The target was HypA, a hydrogenase maturation factor from Methylococcaceae, possibly a single domain of it. Its site combined a helix face with several strands and nearby loops.

Target sequence: MHELSLCQGILDTLETESRKQNFHRVRSVQLEIGALSGVDEEALRFGWEAVSPATLAAGSVLDIVRIPGSAWCFDCQDTVQVEQYYDPCPRCQGHKLQVNGGEQLKIKQLEVE

Starting nanobody (VHH): QVQLVESGGGLVQPGGSLRLSCVDSRSGFSIYRANWYRQAPGKERELVAALSSSGRTNYADSVKGRFTISRDNAKNTVYLQMRDLKPEDTAVYYCNLNLRGNYFPDPWGQGTQVTVSS

Predicted complex (target, then binder):
Amino acid sequence: MHELSLCQGILDTLETESRKQNFHRVRSVQLEIGALSGVDEEALRFGWEAVSPATLAAGSVLDIVRIPGSAWCFDCQDTVQVEQYYDPCPRCQGHKLQVNGGEQLKIKQLEVE
Amino acid sequence: QVQLVESGGGLVQPGGSLRLSCVDSRSGFSIYRANWYRQAPGKERELVAALSSSGRTNYADSVKGRFTISRDNAKNTVYLQMRDLKPEDTAVYYCNLNLRGNYFPDPWGQGTQVTVSS
């Protein structure tokens, strides 16, 4: 299940970051889930409860913010909202787009000790 | 943190050429998208060249036919070849790389200055 693998990836990142920033415990993790990511929030929360015990993130709060999909439109020279990969620009119907947001799961903020 | 280093800028005469380079100094993350932005004083940052995960390229109309984005995965390096440079190309050029497996925001480098003047 890919959400469980994402949770393990987040934990590995937090372990690495704890050594760099010299913290020992994570109280909360604010995550951005991109609309284009295909990540299921409920599955992610379930995975977090499965992997976080006995780690620096034990008992931590997982705070999720959803981020809409966005892309730069070369014809409009501006960022536009997109709902799916390969949608045309909603302003001009062109296809010269570069996705620039709402694509991935990202750590936005940590509360640490 | 992710460290992006842009290089290859400088002062060039109109009609001249420059090749910009962007390297991610960290190992362990693969590049799946690459972008070159530019920002002239008092203007908003604009995307001028983009390389998608499928290898497709797109360019702003103002640079199409003159600029070429490419990458060398063995060196973890992205290039912007600029030809037939014009005074309106004067700007700080920024590389932005989208990295697979990086759970922190993808960073911006400090940029490299390109100045086109006689």
């Amino acid at each position: 299940m890919h959400e469980l693998s994402l949770c393990q990836g987040i934990l590995d990142t937090l372990e690495t970051e704890s050594r760099k920033q010299n913290f020992h415990r994570v109280r909360s993790v604010q995550l951005e889930i991109g609309a284009l990511s295909g990540v299921d929030e409920e599955a992610l929360r379930f995975g977090w409860e499965a992997v976080s015990p006995a780690t620096l993130a034990a008992g931590s709060v997982l705070d999720i913010v959803r981020i809409p999909g966005s892309a730069w439109c070369f014809d409009c020279q501006d960022t536009v909202q997109v709902e799916q990969y390969y949608d045309p620009c909603p302003r001009c119907q062109g296809h010269k787009l570069q996705v620039n947001g709402g694509e991935q799961l990202k750590i936005k903020q940590l509360e640490v000790e | 943190q992710v460290q992006l280093v842009e290089s290859g800028g400088g002062l060039v005469q109109p009609g001249g050429s420059l090749r910009l380079s962007c390297v991610d100094s960290r190992s362990g993350f693969s590049i799946y998208r690459a972008n070159w932005y530019r920002q002239a004083p008092g203007k908003e940052r604009e995307l001028v060249a983009a390389l998608s995960s499928s290898g497709r390229t797109n360019y702003a109309d103002s640079v199409k036919g003159r600029f070429t984005i490419s990458r060398d995965n063995a060196k973890n390096t992205v290039y912007l070849q600029m030809r037939d440079l014009k005074p309106e190309d004067t700007a700080v050029y920024y590389c932005n790389l989208n990295l697979r497996g990086n759970y922190f925001p993808d960073p911006w480098g400090q940029g490299t200055q390109v100045t086109v003047s006689s």

Numbering runs sequentially along each chain, without an antibody scheme. The nanobody's CDR3 lay against target G9, T13, E17 and L105 to I107, CDR1 met target Q98, E103 and Q104, and CDR2 and the framework covered target W72 and F74. All structures and binding effects here came from computation rather than measurement. Each round edited the incumbent, the best nanobody so far.

## Round 1: L51V

L51 in CDR2 only grazed target Q98. With valine, the modelled interaction became far weaker. No reliable pose emerged, and so slight a contact did not explain the loss.

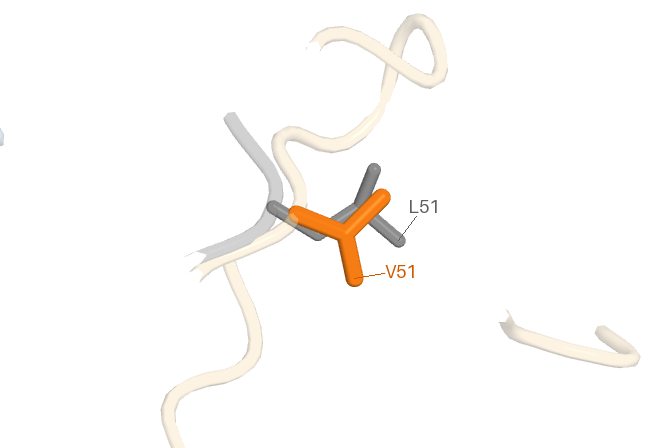
L51V laid onto the incumbent's pose, with the old side chain gray, the new one orange, and no target residues (blue in other close-ups) near enough to draw. The close-ups each come from a single predicted structure, whose polar contacts are dashed; only those that persist from model to model count as bonds in the text.

## Round 2: A50N

A50 in CDR2 rested against target F74 and Q98. Asparagine weakened the modelled interaction sharply and left the pose uncertain. A larger, polar group may have fitted poorly beside the aromatic ring.

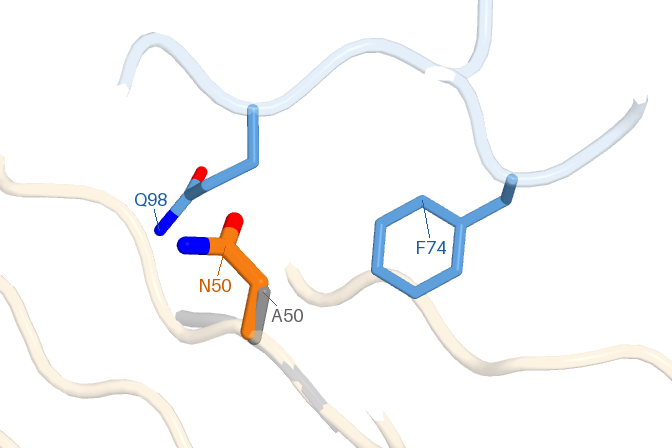
A50N laid onto the incumbent's pose, with target F74 and Q98.

## Round 3: F104H

F104 in CDR3 covered target T13, E17 and I107, and its backbone hydrogen-bonded to target K106. The modelled interaction was much weaker with histidine. No dependable pose formed, perhaps because a polar ring suited the surface around target I107 less well.

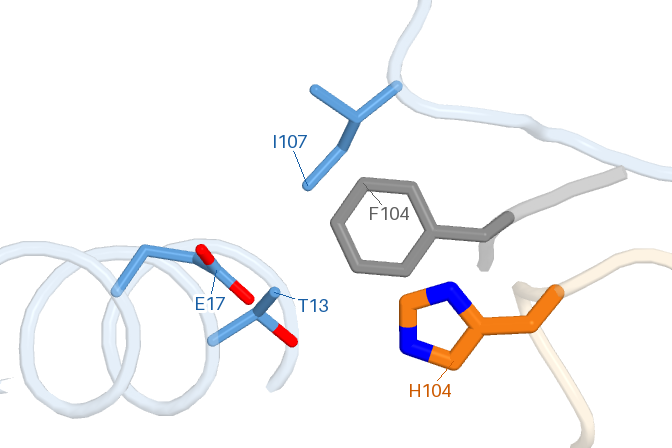
F104H with target T13, E17 and I107.

## Round 4: R33P, L51F, Y59D, P105F

R33 formed a salt bridge with target E103. L51 brushed target Q98, Y59 target F74, and P105 target K106 and I107. Together, the edits greatly weakened the modelled interaction. The pose was unresolved, and no single edit could be blamed.

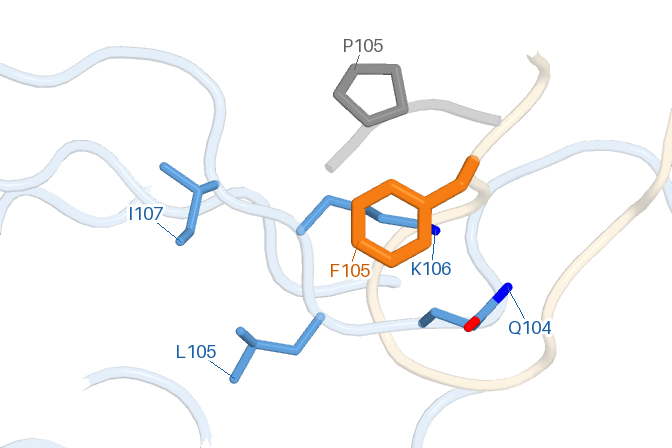
P105F laid onto the incumbent's pose, with target Q104 to I107.

## Round 5: R33T, N58Q, N102D, Y103W

R33 paired with target E103, N58 touched target F74, and the N102 backbone bonded to target K106. Y103 lay against target G9, L105 and I107, bonding backbone to backbone with the last. A far weaker modelled interaction followed, with no trustworthy pose. Tryptophan's bulk was one possible cause.

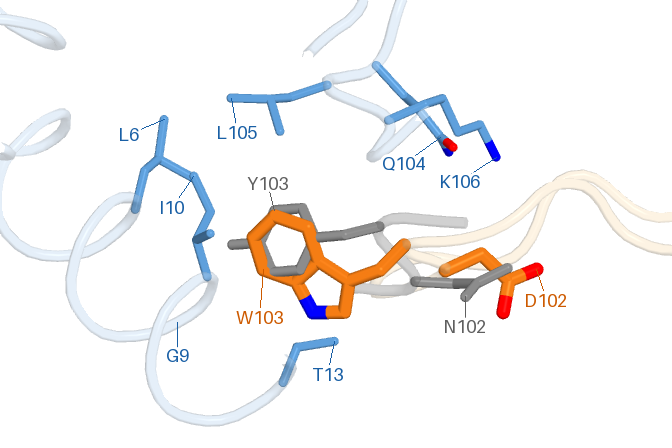
Y103W and N102D near target G9, L105 and K106.

## Round 6: N58D, N102H

N58 leaned on target F74, while N102 held target K106 through its backbone. The modelled interaction weakened steeply, and the nanobody could not be placed reliably. Charge beside target F74 may have been costly, though neither edit was tested alone.

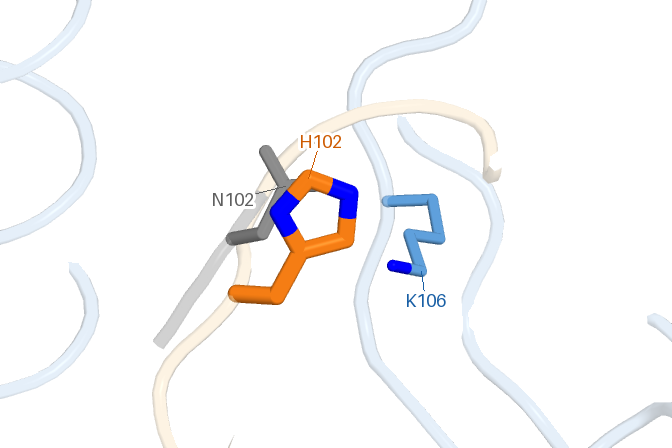
N102H laid onto the incumbent's pose, with target K106.

## Round 7: R33L

R33 in CDR1 made the salt bridge to target E103. Leucine strengthened the modelled interaction, and this design became the incumbent.

L33 settled against target Q98 and N100. Binder Y37 and N58 gained hydrogen bonds to target N100 and Q98, respectively, and binder A60 reached target F74. Binder Y32 and N35 lost their hydrogen bonds to target E103 and Q98, and binder A50 left target F74. Packing along the strand, with these adjustments, apparently outweighed the ion pair.

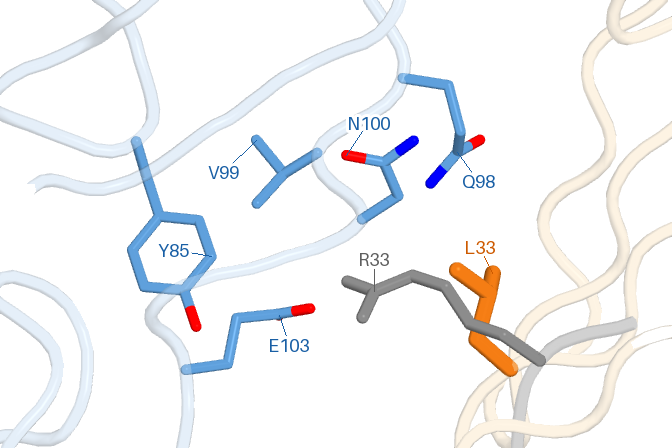
R33L with target Y85, Q98, V99, N100 and E103.

## Round 8: Y32S, L33M, R100Y, Y103K

Y32 contacted target E103 and Q104, L33 met target Q98 and N100, and R100 skimmed target Q104. Y103 now occupied a hydrophobic patch of target L6, G9, I10, L105 and I107. The modelled interaction came out far weaker.

Binder S32 and Y100 made no lasting contact, and M33 only faint ones. Binder K103 kept the backbone bond but packed only against target T13 and I107. Losing aromatic packing in both loops probably contributed.

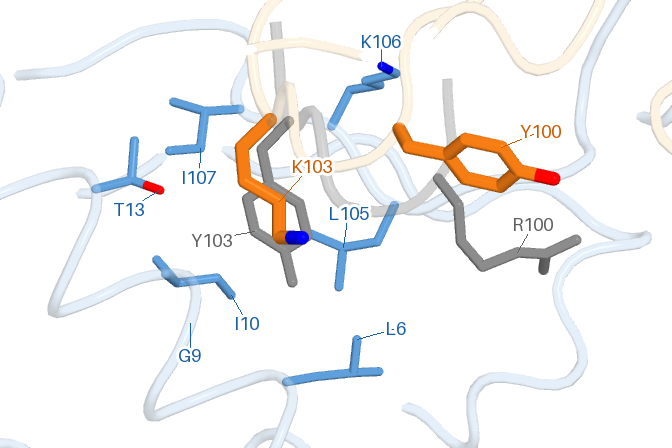
Y103K and R100Y with target L6, I10, T13 and I107.

## Round 9: Y59M, Y103F

Y59 grazed target F74, and Y103 covered the hydrophobic patch. This pair left the modelled interaction much weaker. Without a reliable pose, contacts offered no explanation.

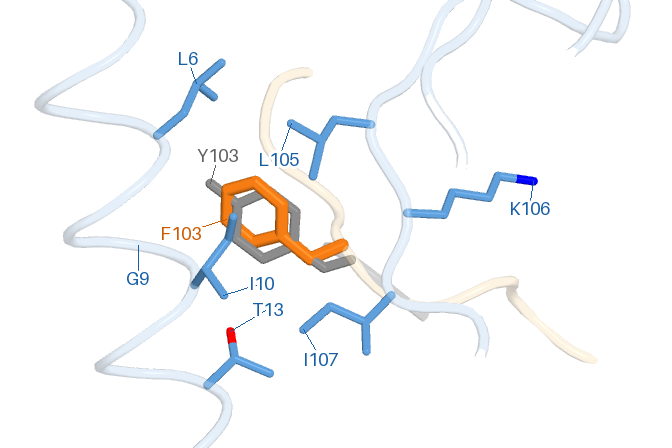
Y103F near target L6, G9, I10, L105 and I107.

## Round 10: Y103S

The Y103 ring spanned the patch between the target's helix and strand. With serine, the modelled interaction weakened greatly and no convincing pose remained. A short, polar side chain probably left that surface uncovered.

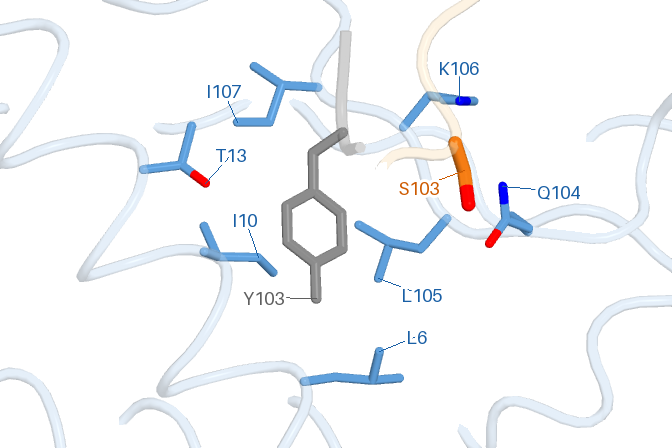
Y103S laid onto the incumbent's pose, near target L6, I10, L105 and I107.

## Round 11: S52R, Y59M

In CDR2, S52 had no stable target contact and Y59 scarcely reached target F74. The modelled interaction grew stronger, so both edits joined R33L in the incumbent.

R52 hydrogen-bonded to the backbone of target V99 and formed a salt bridge with target E103. Binder M59 stayed peripheral, and L33 lost its packing against target Q98. Arginine's new bonds were the likelier cause, although it was not tested alone.

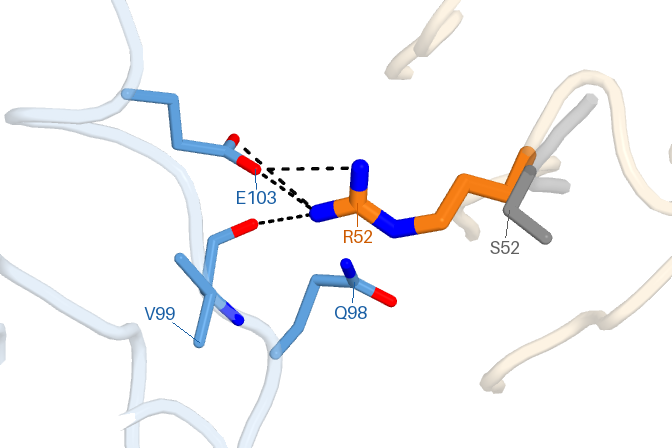
S52R with target Q98, V99 and E103.

## Round 12: S54D

S54 in CDR2 made no lasting contact with the target. The modelled interaction was essentially unchanged by aspartate, and the incumbent stayed. D54 found no steady partner either, which probably explained the tolerance.

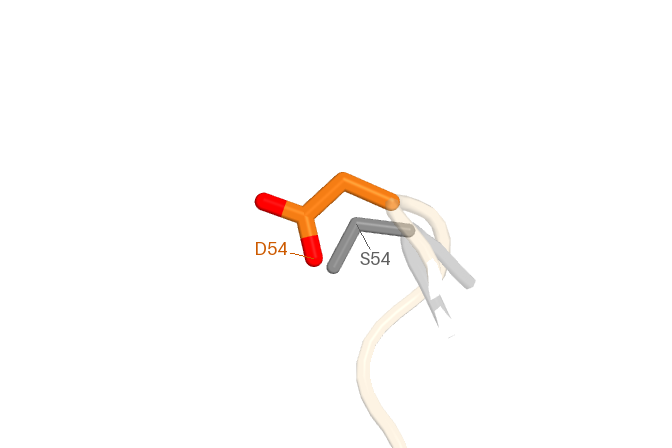
S54D, with no target residue near enough to draw.

## Round 13: A50T, L99Q, N102Y, F104V

A50 touched target Q98, and F104 touched target T13, E17 and I107. Backbone hydrogen bonds linked L99 to target Q104, and binder N102 and F104 to target K106. The result was a far weaker modelled interaction and an uncertain pose. Crowding at binder position 50 or lost CDR3 packing could have contributed.

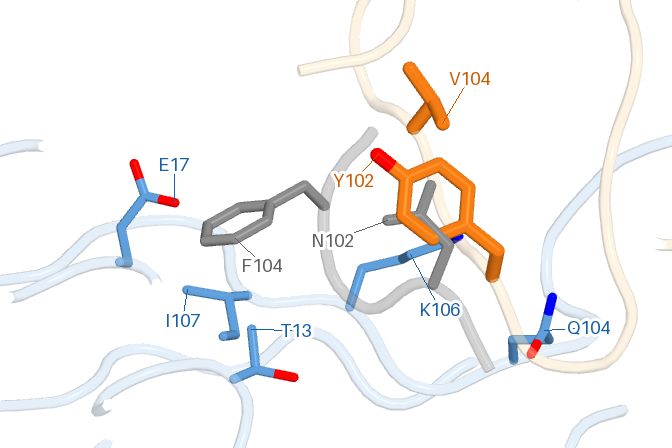
F104V and N102Y laid onto the incumbent's pose, near target T13, E17, K106 and I107.

## Round 14: Y103F, D106S

Y103 sat on the hydrophobic patch, and D106 formed a salt bridge with target K106. Changing both made the modelled interaction much weaker, with no dependable pose. Removing the charge pair was a plausible but unisolated cause.

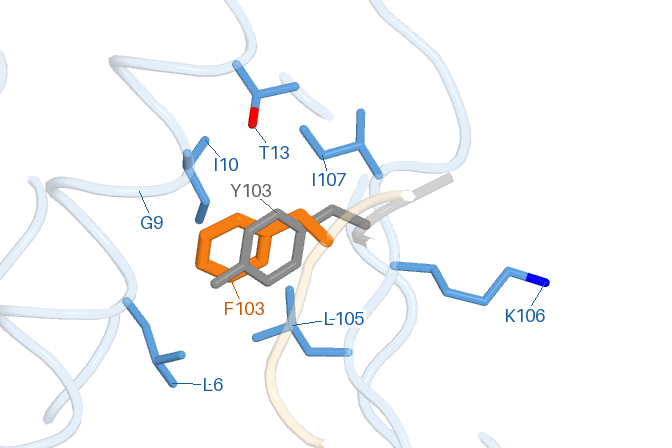
Y103F near target L6, I10, L105, K106 and I107.

## Round 15: S54D, T57A, Y103F, F104L

S54 and T57 had no steady target partners. Y103 covered the patch, and F104 lay on target T13, E17 and I107. The modelled interaction became stronger, and all four edits entered the incumbent.

D54 and A57 remained without stable contacts. F103 kept tyrosine's packing and backbone bond, while L104 kept its predecessor's contacts except target I107. These contacts explained neither the gain nor why Y103F fared better in this combination.

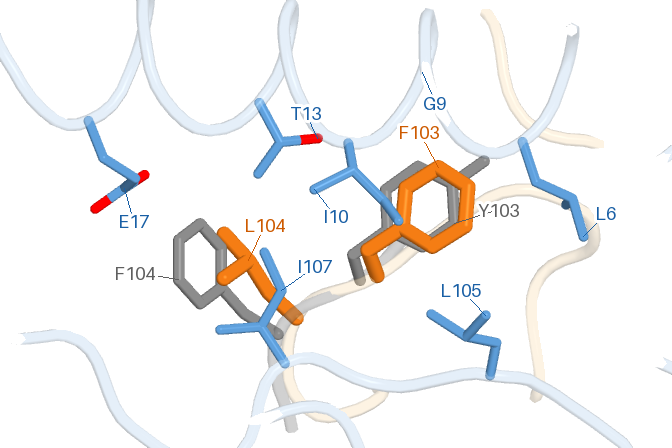
Y103F and F104L with target L6, I10, T13, E17 and I107.

## Round 16: Y32F, R56K, N98R, L104F

Y32 rested on target E103 and Q104, R56 brushed target Y86, N98 bonded to the backbone of target N100, and L104 met target T13 and E17. The edits weakened the modelled interaction.

Binder R98 kept that bond and added a salt bridge to target E103, and F104 regained target I107. F32 traded target Q104 for target Y85, and K56 had no steady contact. Among other shifts, binder L33 and Y37 lost their packing and hydrogen bond with target N100. The longer arginine may have displaced them.

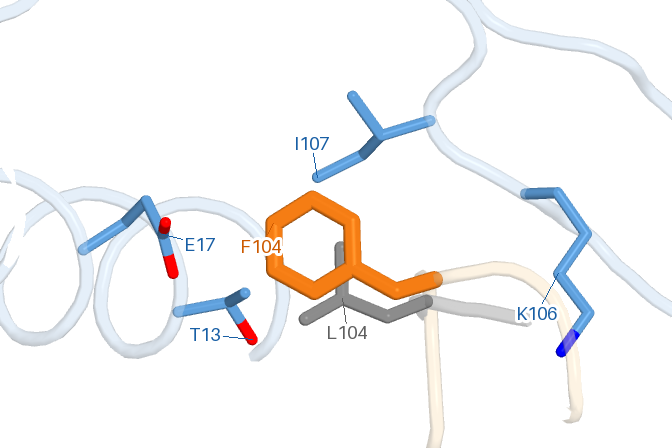
L104F with target T13, E17, K106 and I107.

## Round 17: Y32F, R52S, M59Y, F103S

Y32 contacted target E103 and Q104, R52 held target V99 and E103, M59 grazed target F74, and F103 covered the patch. The modelled interaction turned far weaker, leaving no reliable pose. Serine at binder position 103 was a likely contributor, given round 10, and losing R52 may have added to it.

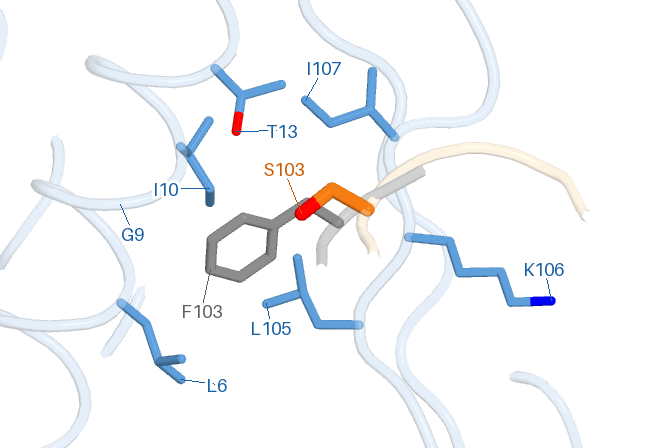
F103S near target L6, G9, I10, L105 and I107.

## Round 18: N98T

N98 in CDR3 hydrogen-bonded to the backbone of target N100. Threonine gave a much weaker modelled interaction and an unresolved pose. Its shorter, branched side chain may have been unable to reach that backbone.

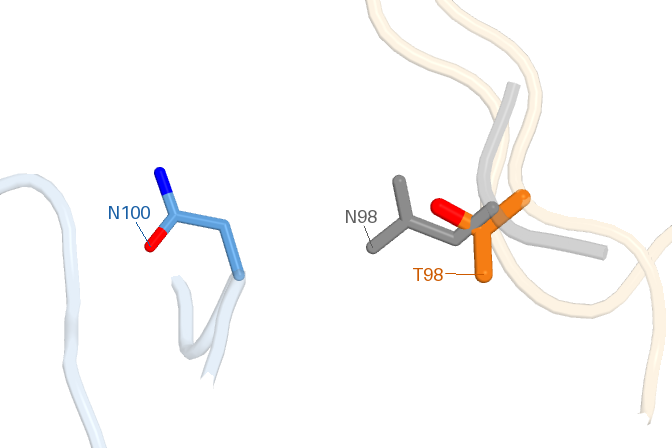
N98T laid onto the incumbent's pose, with target N100.

## Final design

The best design came from round 15 and carried R33L, S52R, S54D, T57A, Y59M, Y103F and F104L. Its modelled interaction was far stronger than the starting nanobody's, and its interface was predicted with confidence.

Final sequence: QVQLVESGGGLVQPGGSLRLSCVDSRSGFSIYLANWYRQAPGKERELVAALRSDGRANMADSVKGRFTISRDNAKNTVYLQMRDLKPEDTAVYYCNLNLRGNFLPDPWGQGTQVTVSS

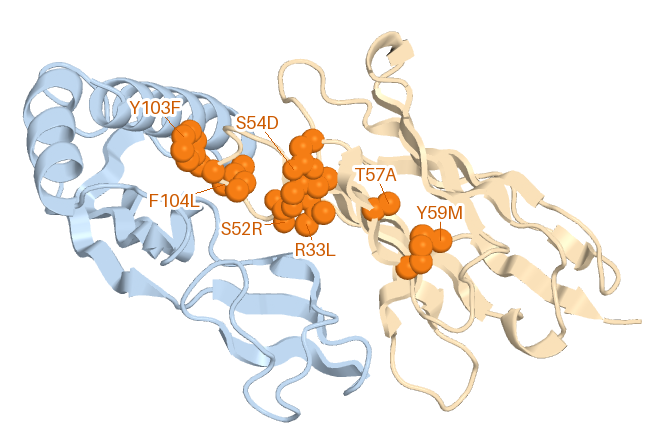
The final complex, with the target pale blue, the nanobody pale orange, and side chains that differ from the start as orange spheres.

## What HypA wanted from a binder

In CDR3, the predictions favored a tyrosine or phenylalanine ring at 103, depending on the accompanying edits, covering the hydrophobic patch and bonded through its backbone to target I107. They also favored nonpolar leucine or phenylalanine at 104 against the target helix, and N98 reaching the backbone of target N100. Every incumbent kept D106 opposite target K106.

Elsewhere, they favored leucine over arginine at binder position 33, a small A50 beside target Q98, and probably R52 as the partner for target E103. Binder Y32 stayed against target E103 and Q104, and binder L47 and N58 against target F74.

The clearest edits to avoid were those that weakened the modelled interaction alone: A50N, N98T, Y103S, F104H and, despite its marginal contact, L51V.